The target was a DUF7668 domain-containing protein from Nocardia.

Target sequence: MKSNMPGYGQFPVKDELQRPVAGVWRPVLQSVVRALACGDYQLIGEIDSVEPISDTVAAHIRGNIDSYGATLVELPDQTWETSCTMWRGGQSWLALVDLWTAEEGRSDLCLEVDICETDVGFRFEIHMVYTP

Starting nanobody, numbered sequentially rather than by an antibody scheme: DVQLQESGGGLVQAGGSLRLSCAASGSTLGHYYVGWWRQAPGKEREFVARIMHYGSTELADSVKGRFTISIDSAENTLALQMNRLKPEDTAVYYCFAFRRGLYWGQGTQVTVSS

In silico complex, binder last:
Amino acid sequence: MKSNMPGYGQFPVKDELQRPVAGVWRPVLQSVVRALACGDYQLIGEIDSVEPISDTVAAHIRGNIDSYGATLVELPDQTWETSCTMWRGGQSWLALVDLWTAEEGRSDLCLEVDICETDVGFRFEIHMVYTP
Amino acid sequence: DVQLQESGGGLVQAGGSLRLSCAASGSTLGHYYVGWWRQAPGKEREFVARIMHYGSTELADSVKGRFTISIDSAENTLALQMNRLKPEDTAVYYCFAFRRGLYWGQGTQVTVSS
Repeated sequence: MKSNMPGYGQFPVKDELQRPVAGVWRPVLQSVVRALACGDYQLIGEIDSVEPISDTVAAHIRGNIDSYGATLVELPDQTWETSCTMWRGGQSWLALVDLWTAEEGRSDLCLEVDICETDVGFRFEIHMVYTP
Repeated sequence: DVQLQESGGGLVQAGGSLRLSCAASGSTLGHYYVGWWRQAPGKEREFVARIMHYGSTELADSVKGRFTISIDSAENTLALQMNRLKPEDTAVYYCFAFRRGLYWGQGTQVTVSS
């Protein structure tokens, strides 16, 4: 299947196209998934620019990963070939990051993240991990 | 791939209601993040509403309390119920489906007269 995604840039774009995950966002998203892969669903280790994950959302994320039944791993570079973003208007984007497992490689699990531009950078809100 | 077609637009008096429909073919809408954007003449496109995980919804502040978004799985359609319409709601409304690809409908015109 031919990819519809343009090449990625360091900074996000505000338009109605599907875009790759912006370069500036990738280290934060990698840190989030590293924490989840280690079983830290509340992000106890705290990650700069990432909103706290509530106990309720953390429990759902844990439950969804457990019921999926595979071992979450750190994001490989290949995830950026299929993970995508859409601008939501204003200063906000929705990012859908494809998660990877030791058993499958690219999984059906997806990390849903809202990202908002601030005066000093970006703020990330983790919405869920699930299979859409 | 999914193909989307909007319908239900038209001319309506302020305070009135319209129901937009977005019919999907080629794939099941339940496999996608789905929602609506709109674009008024001379303005940037703006987010209107989306359906999120577990069927929860998010609406833009400008339409909260007046608009409702829903999916009809049996008909494979996405709906936008628009109540208490205002002239500033005048726009072309586009449905979208998003998951490893972004698909848009052709748009349907909504015109709200004062």

All structures and binding effects were computed predictions, with nothing measured in the laboratory.

Trial 1 made the swap H53V, which reduced predicted target engagement relative to the starting design, our first reference (the best design so far). In the binder's CDR2, H53 had hydrogen-bonded to target E112 and rested against target Y130. Valine's short side chain offered neither a ring nor a hydrogen bond, a plausible cause, although the variant could not be placed reliably on the target.

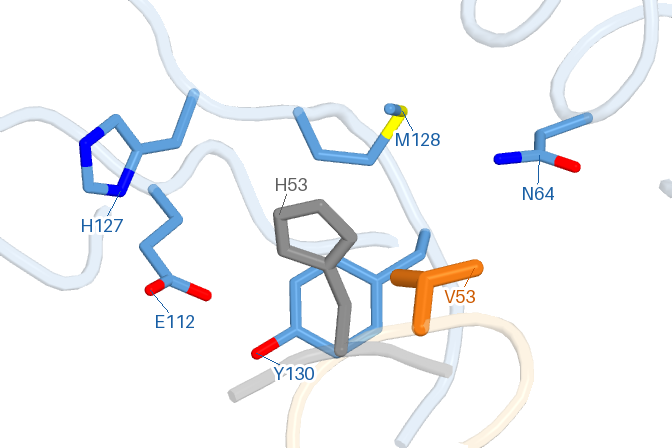
H53V, with the old side chain in gray, the new one in orange, and target residues including E112, M128 and Y130 in blue. Throughout, dashed lines are the polar contacts of just the one model drawn; the text counts only contacts that most of the models share.

In trial 2, G101Y presumably made the nanobody inferior to the reference in modelled binding. The backbone of G101, in CDR3, had hydrogen-bonded to target Q18. No dependable complex emerged with tyrosine, whose bulk may have disturbed that close approach.

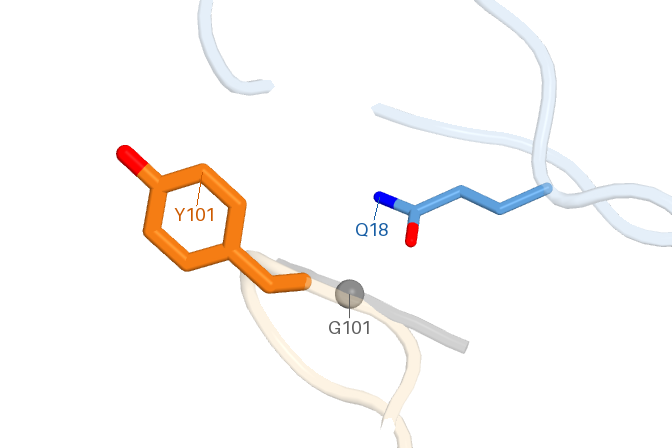
G101Y beside target Q18.

Trial 3 tested F98I, and predicted binding deteriorated. The CDR3 ring had touched target Q18 and a largely nonpolar patch on the target's strands: C84, T85, M86, L94 and L96. The new binding mode was uncertain, but a smaller, branched side chain probably covered this patch less well.

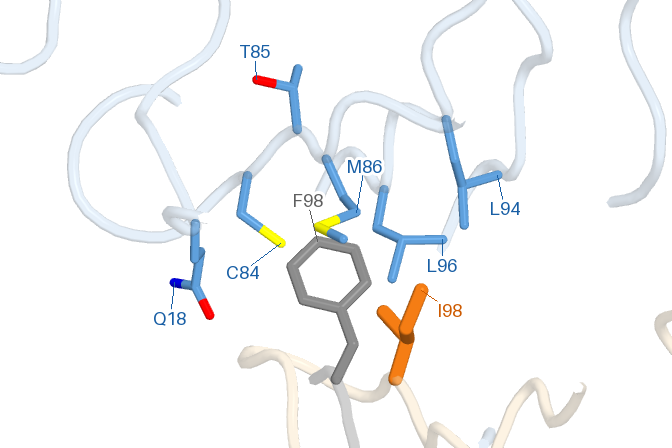
F98I among target Q18, C84, T85, M86, L94 and L96.

For R99Y, in trial 4, computed affinity improved. In CDR3, arginine had formed a salt bridge with target D98 and touched target P132. Tyrosine gave up the bridge, kept P132 and added target C110, suggesting that a ring against these nonpolar residues was worth more than the charge pair. The R99Y design became the reference.

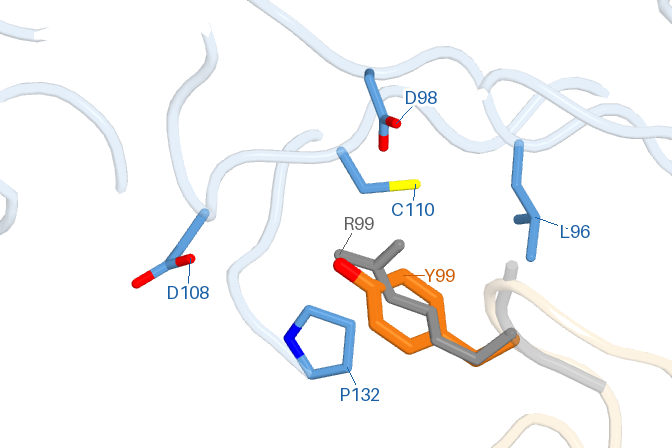
R99Y near target D98, C110 and P132.

Trial 5 repeated F98I, and versus the new reference the variant was predicted to be a far weaker binder. F98 had still covered the same strand patch, and isoleucine again left the complex unresolved. The tyrosine next door apparently could not make up for the missing ring.

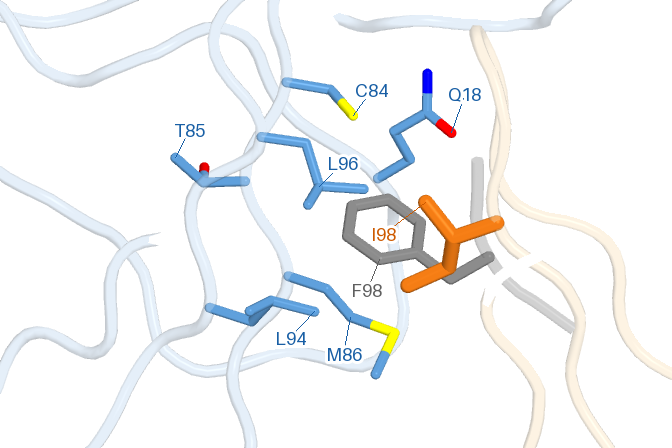
F98I facing target C84, T85, M86, L94 and L96.

With R100N in place in trial 6, predicted binding fell sharply. Binder R100, in CDR3, had paired with target D98 despite lying near the positive target R106. Short, neutral asparagine gave no trustworthy complex. With binder R99 already gone, losing this bridge to D98 likely outweighed any relief from repulsion.

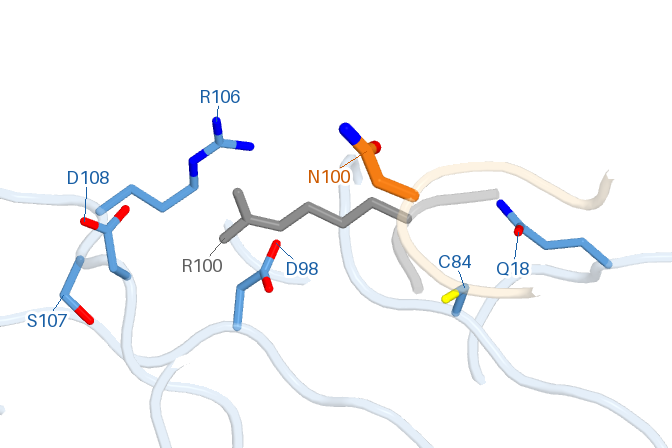
R100N near target D98, R106 and S107.

Trial 7 returned to H53V, and modelled engagement was greatly reduced relative to the reference. Here histidine had touched target M128 as well as Y130 while hydrogen-bonding to E112. Valine again yielded no credible arrangement, perhaps because it was too small to span these residues.

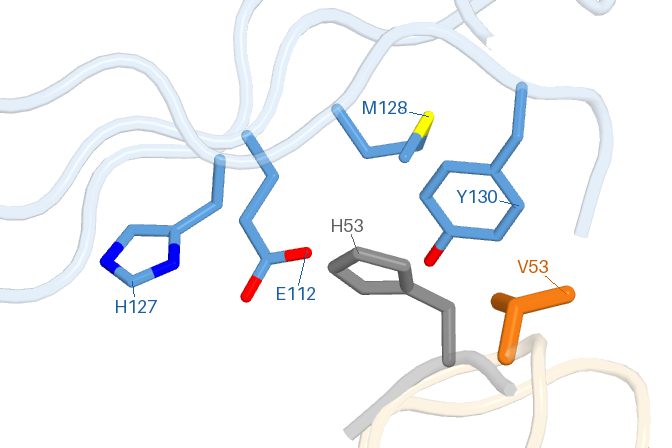
H53V with target E112, H127, M128 and Y130.

In trial 8, L102M made the binder far inferior to the reference in predicted binding. This CDR3 leucine had nestled against target L17, Q18 and M86. Methionine was also nonpolar, yet its variant found no convincing fit, hinting that leucine's compact, branched shape mattered.

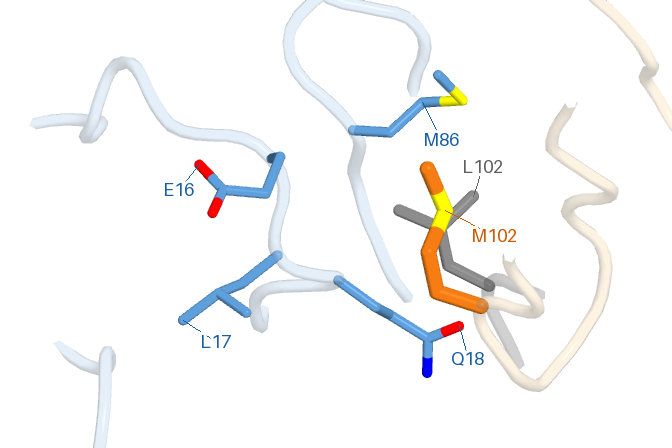
L102M beside target E16, L17, Q18 and M86.

The takeaway for M52G, in trial 9, was that predicted binding deteriorated. In CDR2, M52 had leaned on target H127, whereas glycine made no lasting contact. Binder H53 also lost its hydrogen bond to target E112 and its contact with M128, and binder Y54 left target H60. Although binder F98 gained target Q18, removing one side chain seemed to have loosened its neighbors in CDR2.

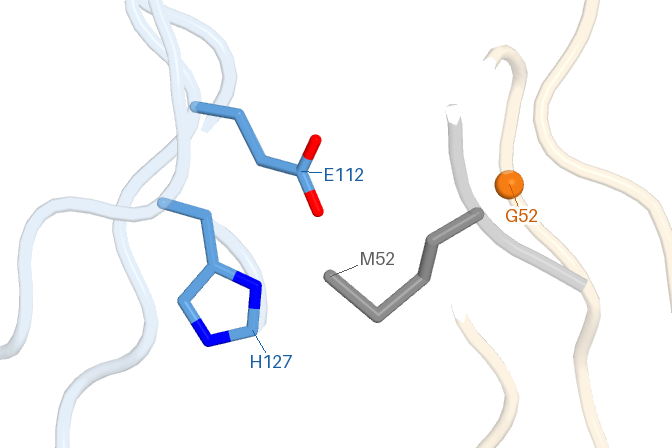
M52G near target E112 and H127.

For F98M, in trial 10, computed affinity declined steeply. Phenylalanine had lain across the target patch around M86, L94 and L96, and no reliable placement emerged without it. A flexible nonpolar chain was apparently a poor substitute for a rigid, flat ring.

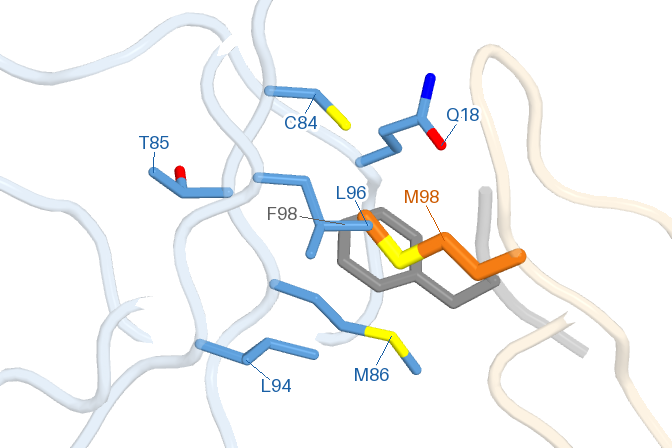
F98M among target C84, M86, L94 and L96.

Versus the reference, the R50K variant of trial 11 was predicted to be the weaker binder. At this CDR2 position, lysine kept both arginine's salt bridge to target D114 and its proximity to the like charge of target R88, while binder F98 gained target Q18. These contacts did not explain the decline.

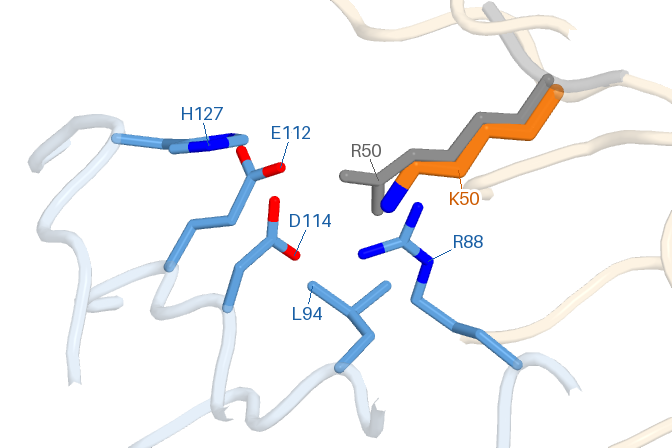
R50K near target R88, E112 and D114.

With F98N in place in trial 12, modelled binding fell a long way, and the complex was too uncertain to interpret. A small polar amide was probably ill suited to target M86, L94 and L96, which the ring had covered and which offered it no good side-chain hydrogen bonds.

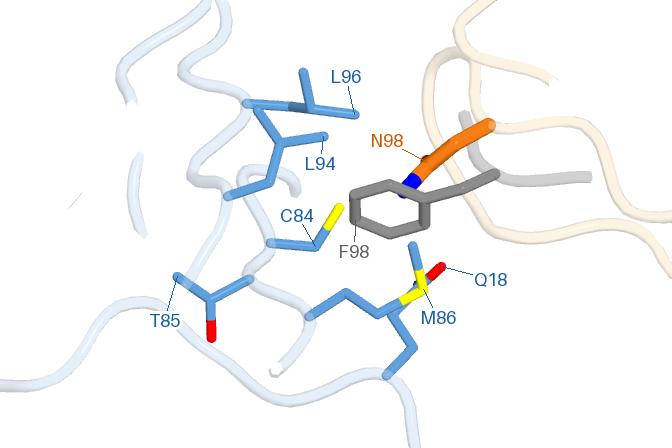
F98N facing target C84, M86, L94 and L96.

Trial 13 introduced G101M, which greatly reduced predicted engagement. Glycine's backbone had still been bonded to target Q18, and methionine, like tyrosine, left no clear binding mode. The position may have lacked room for a large side chain or needed a backbone bend that glycine adopts easily.

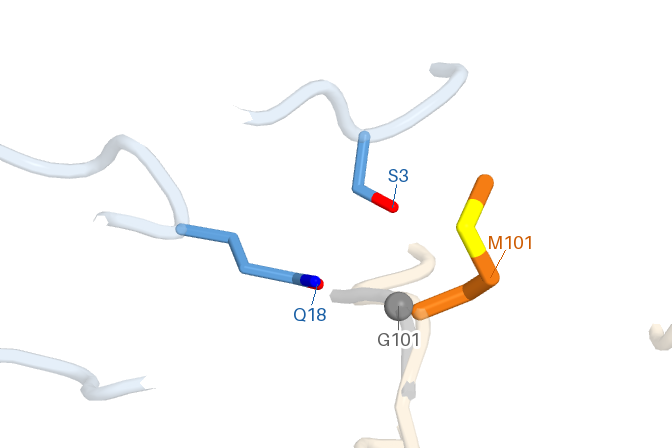
G101M with target S3 and Q18.

In trial 14, Y99F made the binder inferior to the reference in computed binding. Phenylalanine retained target C110 and P132 and added L96. Binder H53 gained a hydrogen bond to target Y130 but lost M128, and binder F98 gained target Q18. The tyrosine hydroxyl thus seemed useful, although the contacts did not reveal why.

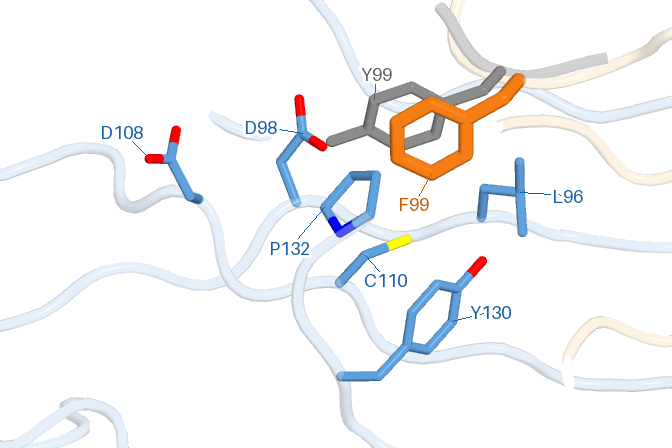
Y99F near target L96, C110 and P132.

Trial 15 tested F98L, and predicted binding deteriorated severely. Leucine produced no dependable complex in place of the one with phenylalanine on the target's strands. Together with isoleucine and methionine, it suggested that this patch required an aromatic shape as well as hydrophobicity.

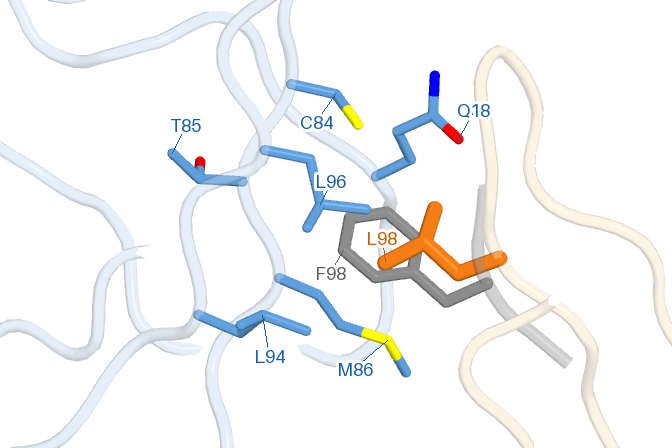
F98L among target C84, M86, L94 and L96.

For F96L, in trial 16, computed affinity improved greatly. At the base of CDR3, both side chains touched target M86, so the contact changes lay elsewhere. Binder framework residue W37 gained a hydrogen bond to the backbone of target R88 and left target W87. Binder R50 lost both its bridge to target D114 and its unfavorable closeness to R88. Binder F98 gained target Q18, though it had also done so in losing variants. The smaller leucine may have let the framework settle more comfortably against the target. The reference became R99Y+F96L.

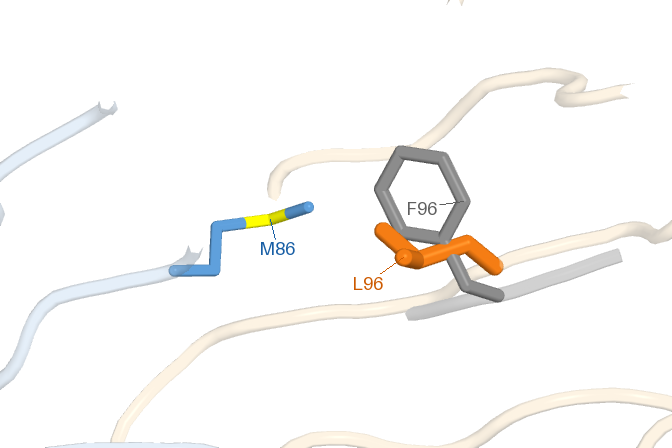
F96L beside target M86.

Trial 17 made the reversal Y99R, and versus the reference it was predicted to be the weaker binder. Arginine kept target C110, added target L96 and hydrogen-bonded to the backbone of D108, but lost P132 and did not recover the D98 bridge. Binder R100 gained a bond to the backbone of target S107, while binder W37 lost its bond to target R88. Tyrosine's advantage therefore held in a second background, possibly because its ring suited the surface around P132.

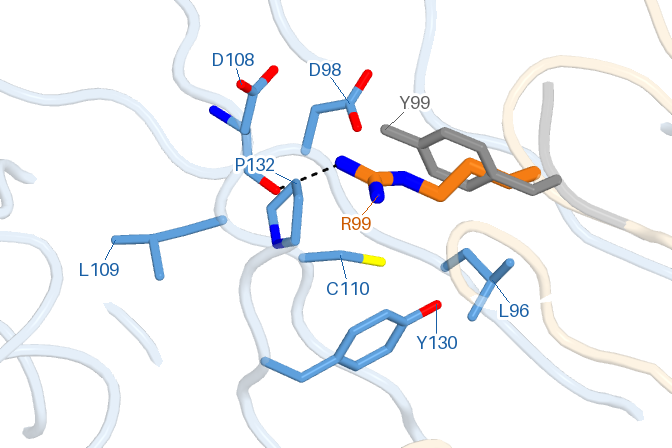
Y99R near target L96, D108, C110 and P132.

With H53F in place in trial 18, predicted binding rose. In this reference, histidine had touched only target Y130, with no hydrogen bond to E112 left to sacrifice. Phenylalanine reached target E112, M128 and Y130. Binder Y33 gained a hydrogen bond to target R88, binder F47 met the same arginine, and binder Y54 reached target H60, while binder R50 lost a hydrogen bond to target H127. Given valine's earlier losses, the gain probably reflected a broad ring more than nonpolar character alone. H53F was kept.

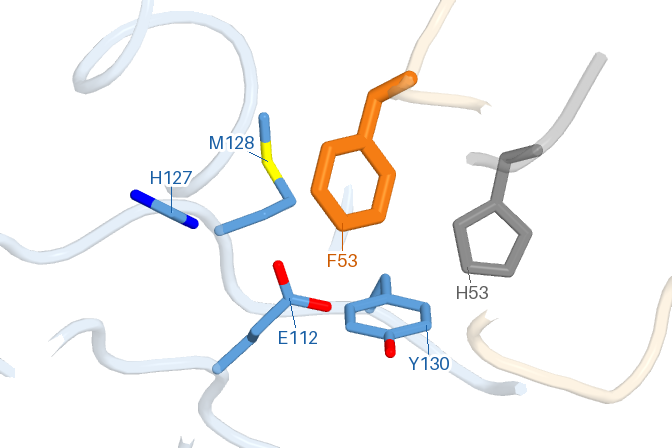
H53F, with the old binder laid onto the new pose, near target E112, H127, M128 and Y130.

The best design overall was H53F+F96L+R99Y, predicted to bind far better than the start through a confidently modelled interface.

Final sequence: DVQLQESGGGLVQAGGSLRLSCAASGSTLGHYYVGWWRQAPGKEREFVARIMFYGSTELADSVKGRFTISIDSAENTLALQMNRLKPEDTAVYYCLAFYRGLYWGQGTQVTVSS

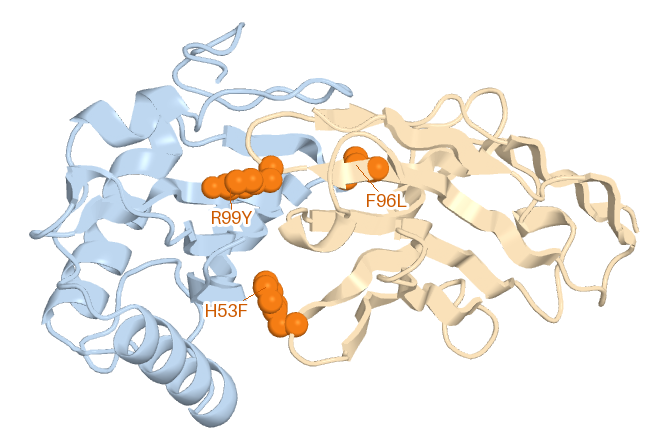
The whole final complex, with the target in pale blue, the binder in pale orange and the side chains that differ from the start as orange spheres.

The predictions favored a binder that laid aromatic rings across the target's strands and adjoining loops. Binder F98 belonged on the target patch around M86, L94 and L96, binder Y99 against target C110 and P132, and binder F53 against target M128 and Y130. Rings were not preferred everywhere: leucine did much better at binder position 96, beside target M86. The predictions also favored keeping the binder's positive R100 for target D98, its small G101 and branched L102 at the target's Q18 loop, and R50 and M52 in CDR2. Binder Y33, W37, F47 and E58 surrounded target R88 in the final model, though no swap tested them.

The changes to avoid in the binder, by these predictions, were nonaromatic residues at 98, bulky side chains at 101, loss of the charge at 100, and shrinking 52 or 53. Even the conservative swaps R50K, Y99F and L102M lowered predicted binding, so this target appeared to want particular side chains, with chemical resemblance alone an unreliable guide.